# Interface replacements in a nanobody designed against a cyanobacterial regulator

The starting design was a 118-residue nanobody directed at a putative transcriptional regulator from Cyanophyceae. All structures and binding outcomes were computed predictions, not measurements.

Target sequence: MKKMYCRLAVLMAEKDPQLSQRQLAEDTKLGVTTINRLFRNDFSRVDTHTIETLCLYFRCEIGDLFVLRKVE

Starting design: QVQLVESGGGLVQPGGSLRLSCAASGFTLDPYMVNWYRQVPGQGLEWVTSIDVDGEKWYADSVKGRFTVSRDNPKSTVSLQMNSLKPEDTGVYYCMAFNESDLDKNHWGQGTQVTVSS

Structure prediction before any mutation:
């Protein structure tokens, strides 16, 4: 069975080792709670604005940010 | 006192192998993604690999197939096995653990030198 996985933590690590979740929230004007839940993969819904904003920030496609991962 | 400590660096000939270790003291690594970076003289930090809480792994293209990251949560360590080493792998290797509770700070080690030279 596959479930959605948000690669936000990987993108942060890969793109900018000095980037914190709070700084990302500030840079994107997204809520820190929104960022933290995506970071921890503790979410059930994501706004299109949030997806678009993060993809533009990391210069990536939606499929680079969210993937389906096999869970077992 | 919360610390990450890298070890296992050294001087090795091209084609050789090294195994780096990143050990946590004062906390456990279980809840954290752990990342390896390297700094080549005259350049910034380069991302090498990440391993998440569930053991999924990602590698930079430059090390894929040669490096393997793994974690041992009971021992609070993450290891980086480096095979088929090249001179361009030379640098100071750092581990970093994301801190899910402190949104401003992550945990960084002090680094270990890897030198690949004939």
């Amino acid at each position: 069975m596959k479930k959605m996985y948000c690669r936000l933590a990987v993108l942060m690590a890969e793109k900018d080792p000095q980037l914190s979740q709070r700084q990302l929230a500030e840079d994107t004007k997204l809520g820190v709670t929104t960022i933290n839940r995506l970071f921890r993969n503790d979410f059930s819904r994501v706004d299109t604005h949030t997806i678009e904003t993060l993809c533009l920030y990391f210069r990536c496609e939606i499929g680079d940010l969210f993937v389906l991962r096999k869970v077992e | 006192q919360v610390q990450l400590v890298e070890s296992g660096g050294g001087l090795v000939q091209p084609g050789g192998s090294l195994r780096l270790s990143c050990a946590a003291s004062g906390f456990t690594l279980d809840p954290y993604m752990v990342n390896w970076y390297r700094q080549v003289p005259g350049q910034g930090l380069e991302w090498v690999t990440s391993i998440d809480v569930d053991g999924e792994k990602w590698y930079a293209d430059s090390v894929k197939g040669r490096f393997t990251v793994s974690r041992d949560n009971p021992k609070s360590t993450v290891s980086l096995q480096m095979n088929s080493l090249k001179p361009e792998d030379t640098g100071v290797y750092y581990c970093m653990a994301f801190n899910e509770s402190d949104l401003d700070k992550n945990h960084w080690g002090q680094g270990t030198q890897v030198t690949v030279s004939s």

Numbering runs sequentially along each chain, not by an antibody scheme. The nanobody's framework residues Y37, L45, W47 and W108 covered target A13, E14 and P17, while CDR1 lay against target A9, V10 and A13. CDR2 met target Y5, V10 and R69. CDR3 reached target F39, formed salt bridges with target R22 and R40, and hydrogen-bonded to the backbone of target Q21 and R22.

## M33Q + W58I

The M33Q + W58I candidate was predicted to be far less able to bind than the starting design. Binder M33 had rested on target A9 and V10, and W58 on target Y5 and V10. Reduced nonpolar coverage may have mattered, but no reliable pose emerged.

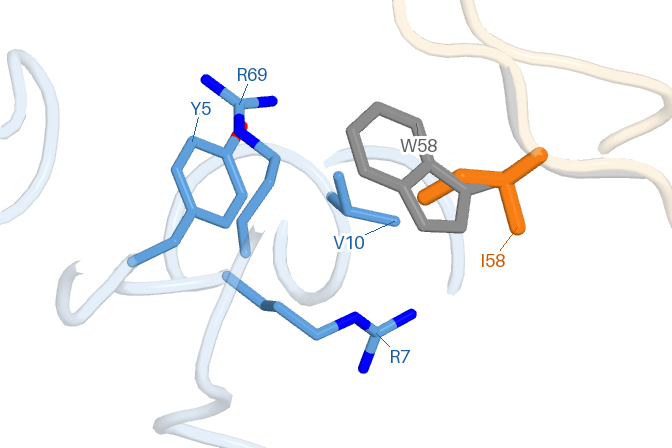
W58I overlaid on the earlier pose, with the old side chain gray, the new one orange and target Y5, R7, V10 and R69 blue. These views use one predicted model apiece and draw its polar contacts as dashes; the text follows the consensus of the predictions, so the two can differ.

## L103G + D104A

Carrying L103G + D104A, the binder was expected to bind worse than the starting design. Both positions disengaged, giving up the backbone bonds to target Q21 and R22 and the R22 salt bridge. Flexible glycine and the missing charge could each have loosened the loop.

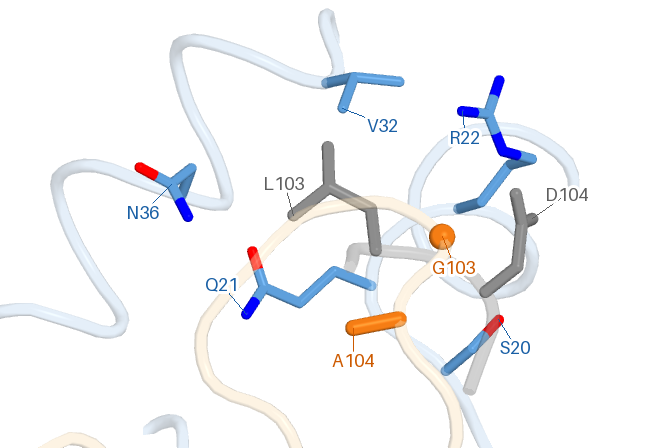
L103G + D104A beside target Q21, R22, V32 and N36.

## N35R + E56L

The modelled outcome of N35R + E56L was a large loss of engagement. Binder N35 had touched target A13, and E56 had paired with target R69. Arginine may have crowded the target helix, although the candidate could not be placed with confidence.

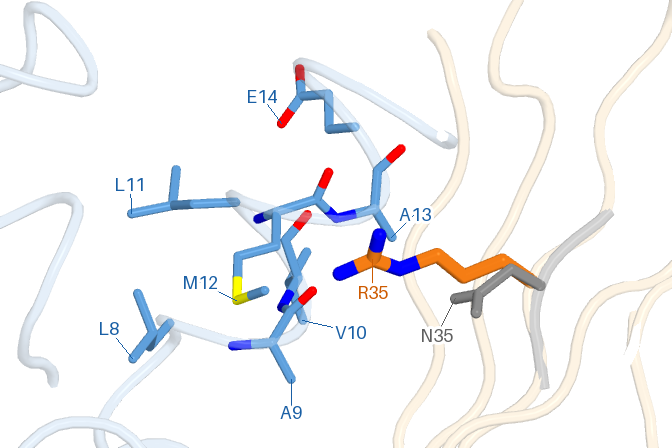
N35R overlaid on the earlier pose near target A9, V10, A13 and E14.

## N35D + D104E

Per the model, N35D + D104E probably impaired recognition severely. It put a charge where the binder had met nonpolar target A13 and lengthened the partner of target R22. The pose was too uncertain to reveal either replacement's effect.

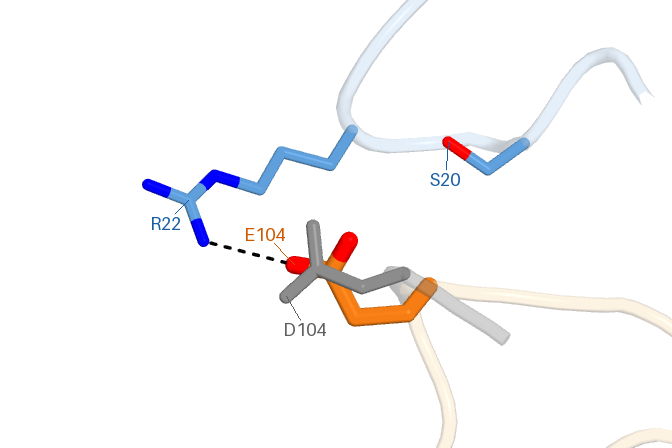
D104E beside target S20 and R22.

## M96E + N106D

The M96E + N106D candidate was expected to bind much less tightly than the starting design. Binder M96 and N106 had only grazed target P17 and L19, respectively, and no dependable pose resulted. Carboxylates near these nonpolar residues may have been costly to bury.

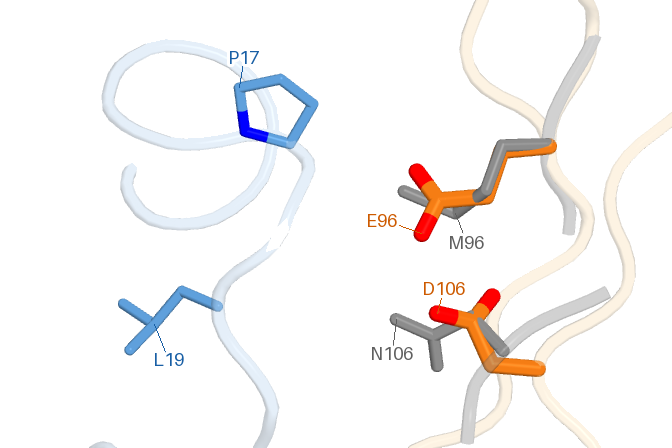
M96E + N106D overlaid on the earlier pose near target P17 and L19.

## W58T + L103E

W58T + L103E was predicted to leave the nanobody far less able to bind. It removed the ring against target Y5 and V10 and the leucine against target Q21 and R22. Losing hydrophobic surface in both loops could explain why no clear pose formed.

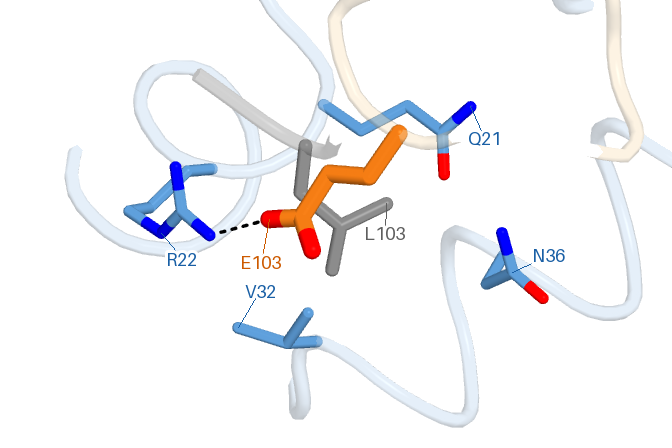
L103E beside target Q21, R22, V32 and N36.

## F98Y + L103K

Carrying F98Y + L103K, the binder was modelled as binding far worse than the starting design. Binder Y98 hydrogen-bonded to the backbone of target Q21 and retained target F39, but left A9 and A13. The pose shifted and binder K103 held no lasting contact, suggesting that the new bond did not compensate.

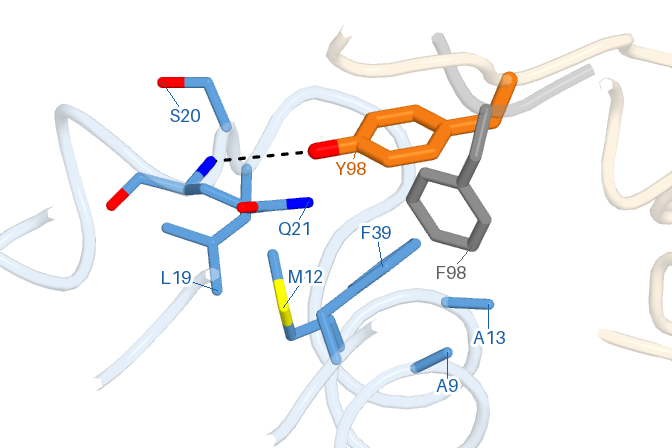
F98Y among target A9, A13, Q21 and F39.

## M33F + W58F

The computed outcome of M33F + W58F was improved engagement, making it the best design so far. Binder F33 kept target A9 and V10, while F58 held target V10, which binder W47 now reached too. The rings may have fitted this nonpolar patch better, though their contributions were not separated.

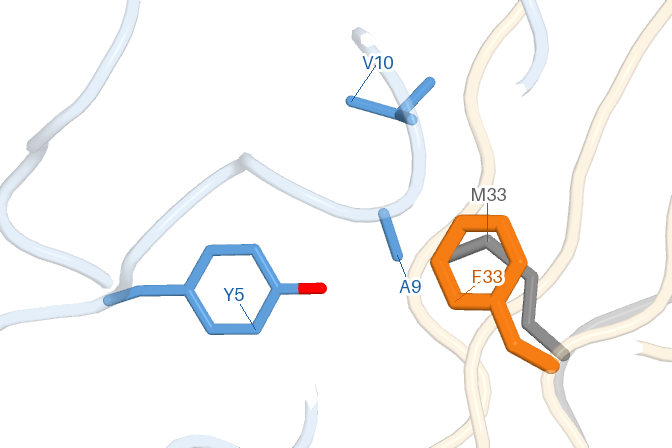
M33F beside target Y5, A9 and V10.

## L103R + D104N

Per the model, L103R + D104N probably weakened recognition greatly. Binder R103 lay against target Q21, V32 and N36 but lacked the earlier backbone bonds. Binder N104 offered target R22 a hydrogen bond in place of a salt bridge, plausibly a weaker anchor.

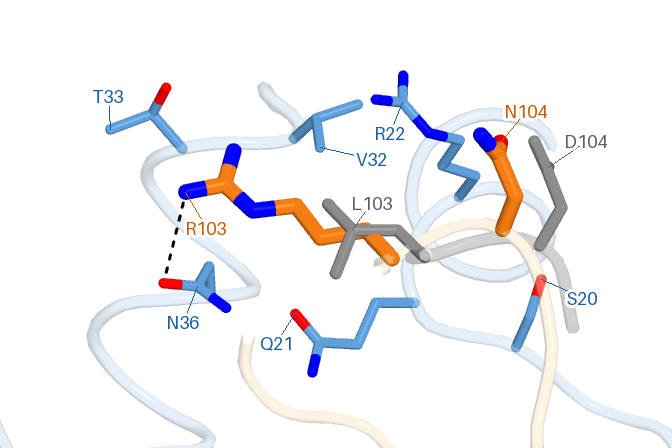
L103R + D104N beside target Q21, R22, V32 and N36.

## V53S + E56I

The V53S + E56I candidate was expected to bind more tightly than the best design so far and was carried forward. Position 53 remained out of steady contact, while I56 leaned on target Y5 and R69, and binder E100 gained hydrogen bonds to target Q21 and N36. The salt bridges to target R69 disappeared, suggesting that nonpolar packing could substitute for them.

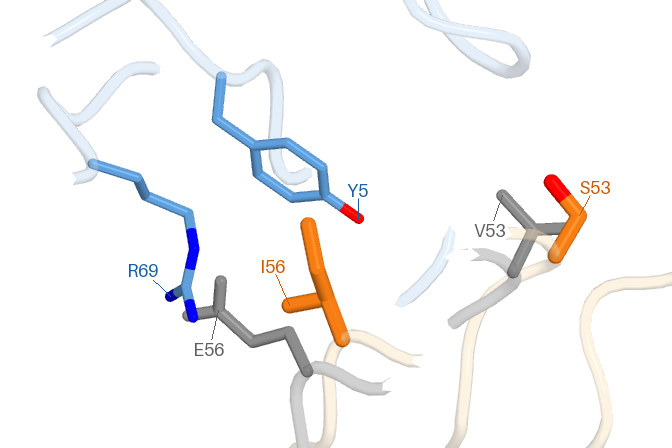
V53S + E56I with target Y5 and R69.

## S101Y + N106R

The predicted outcome of S101Y + N106R was a loss of engagement. Binder Y101 reached target R40, and R106 added a bond to the backbone of target P17. However, binder L45 left target P17 and binder F98 left target M12 and A13, which may have outweighed those gains.

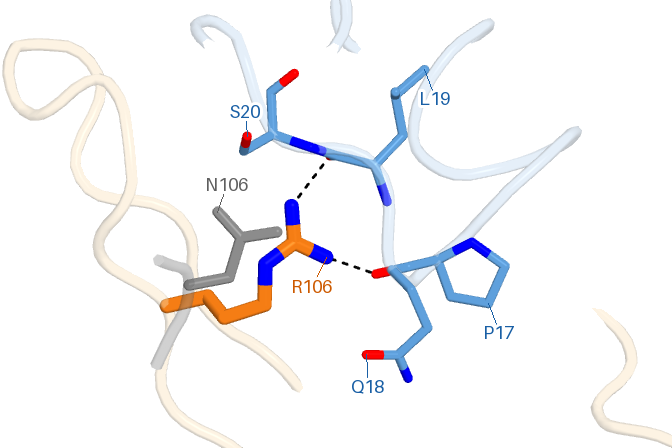
N106R beside target P17, Q18, L19 and S20.

## S50I + F98V + S101Y + L103V

Per the model, S50I + F98V + S101Y + L103V probably enhanced recognition, and all four replacements were kept. Binder I50 met target A9 and Y101 met target R40, although V98 only brushed target F39. Binder V103 preserved the backbone bonds to target Q21 and R22 while adding contact with V32 and N36. No single replacement could be credited.

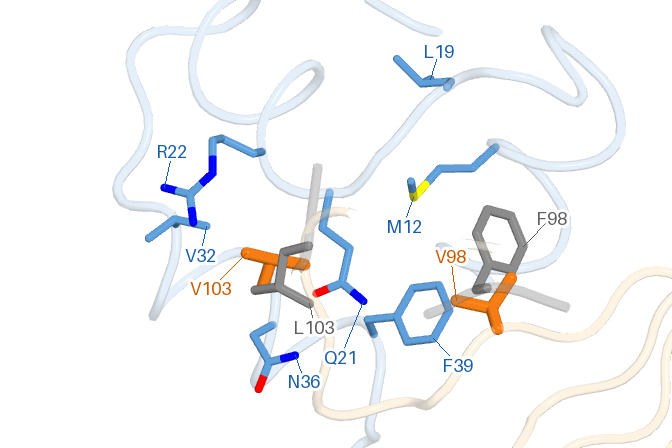
F98V + L103V among target Q21, R22, V32, N36 and F39.

## V98Y + V103S

The V98Y + V103S candidate was predicted to bind about as well as the best design so far, which was retained. Binder S103 disengaged, and D104 lost its salt bridge to target R22. New bonds from binder Y98 and D102 to the backbone of target Q21 and R22 may have offset this.

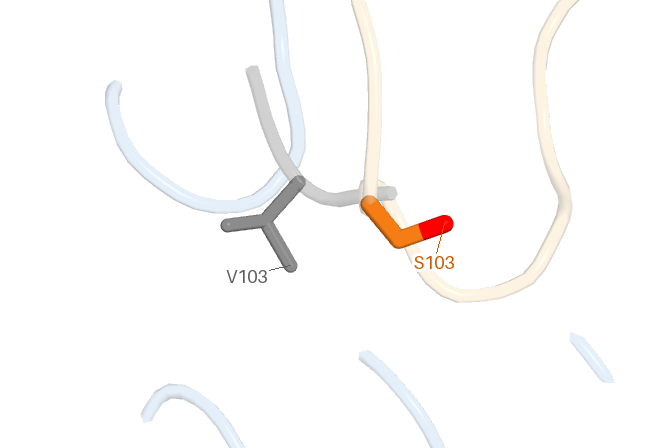
V103S, with the earlier binder overlaid on the new pose and no target residue near enough to draw.

## I50E + E100H

Carrying I50E + E100H, the binder was expected to bind far worse than the best design so far. Binder H100 kept target F39 and R40, while E50 traded packing on target A9 for a salt bridge with R69. Charge near the nonpolar patch, or losing the acid beside target R40, could have been responsible.

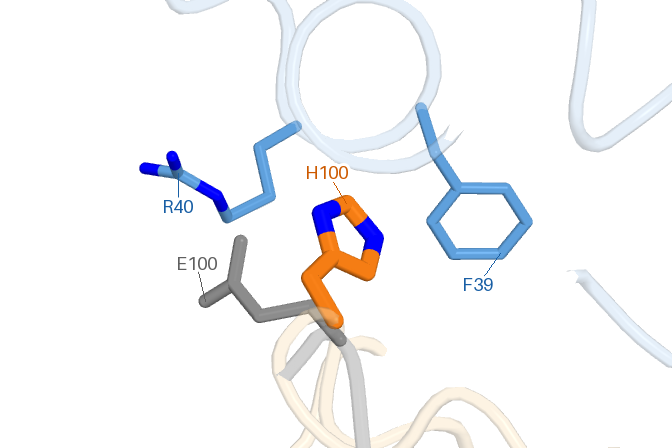
E100H beside target F39 and R40.

## F33W + I56E + F58D + V103Y

The modelled outcome of F33W + I56E + F58D + V103Y was a large loss of engagement. Binder W33 and Y103 preserved their predecessors' contacts. Binder E56 and D58 largely withdrew from target Y5, and the salt bridges from D58 to target R7 and R69 apparently did not compensate.

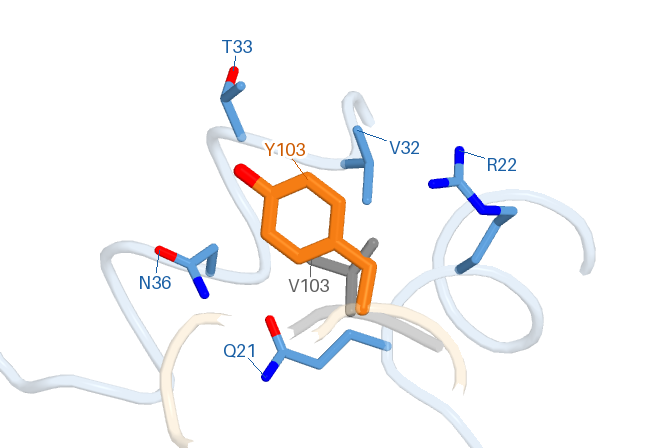
V103Y beside target Q21, R22, V32 and N36.

## I50S + I56D + F58W + V103D

Per the model, I50S + I56D + F58W + V103D probably impaired recognition sharply. Binder D56 paired with target R69 and W58 spread its contacts, but S50 lost target A9 and D103 lost target V32 and N36. The lost packing may have been worth more than the additions.

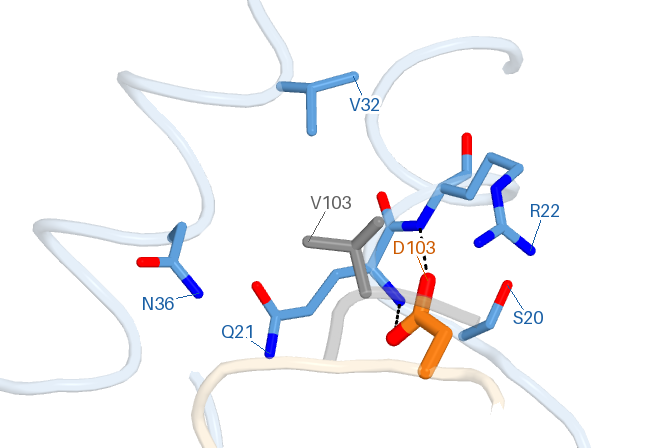
V103D beside target S20, Q21, R22, V32 and N36.

## D52K + E100K + Y101F + D104K

The D52K + E100K + Y101F + D104K candidate was expected to bind far less tightly than the best design so far. Lysines replaced acids that had met target Y5, R40 and R22, and the ring beside target R40 lost its hydroxyl. Repulsion from the arginines was plausible, but there was no trustworthy pose to confirm it.

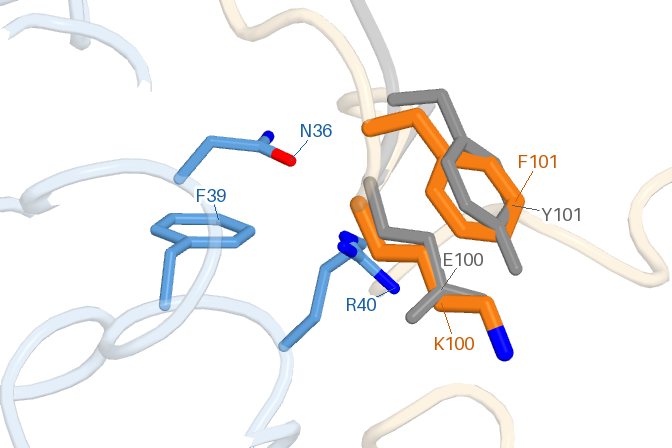
E100K + Y101F overlaid on the earlier pose near target N36, F39 and R40.

## The final design

The best design overall carried M33F + S50I + V53S + E56I + W58F + F98V + S101Y + L103V. It was predicted to bind far better than the starting design, with a confidently modelled interface.

Final sequence: QVQLVESGGGLVQPGGSLRLSCAASGFTLDPYFVNWYRQVPGQGLEWVTIIDSDGIKFYADSVKGRFTVSRDNPKSTVSLQMNSLKPEDTGVYYCMAVNEYDVDKNHWGQGTQVTVSS

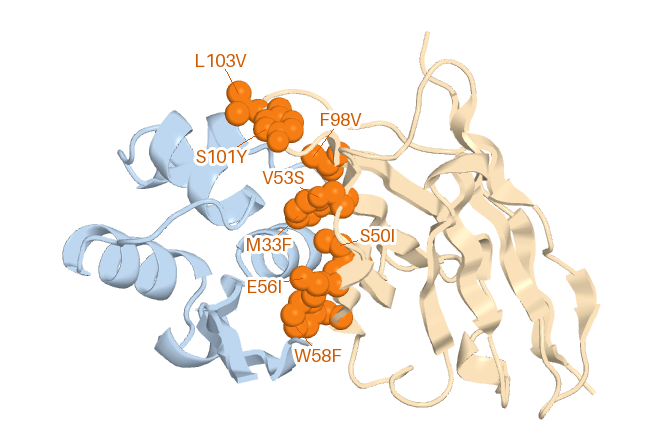
The final complex, with the target pale blue, the binder pale orange and side chains that differ from the start as orange spheres.

## What this target wants from a binder

The predictions favored hydrophobic coverage of target Y5, A9 and V10, supplied by phenylalanines at binder positions 33 and 58 and isoleucines at 50 and 56. Binder D52 hydrogen-bonded to target Y5. Framework Y37, L45, W47 and W108, never varied, covered the patch around target A13 and P17.

In CDR3, they favored a compact nonpolar residue at 103 with its backbone bonded to target Q21 and R22. Around it sat acids at 100 and 104, facing target R40 and R22, and a tyrosine at 101 against target R40. Losing the contacts at 103 and 104 was tolerated only when other CDR3 residues bonded to the same target segment.

Candidates with charges at binder 35, 50, 96 or 103, a nonaromatic residue at 58, or lysines replacing the interface acids all fared poorly, although each carried other replacements too. Around target R69, the predictions favored keeping nonpolar packing over trading it for salt bridges.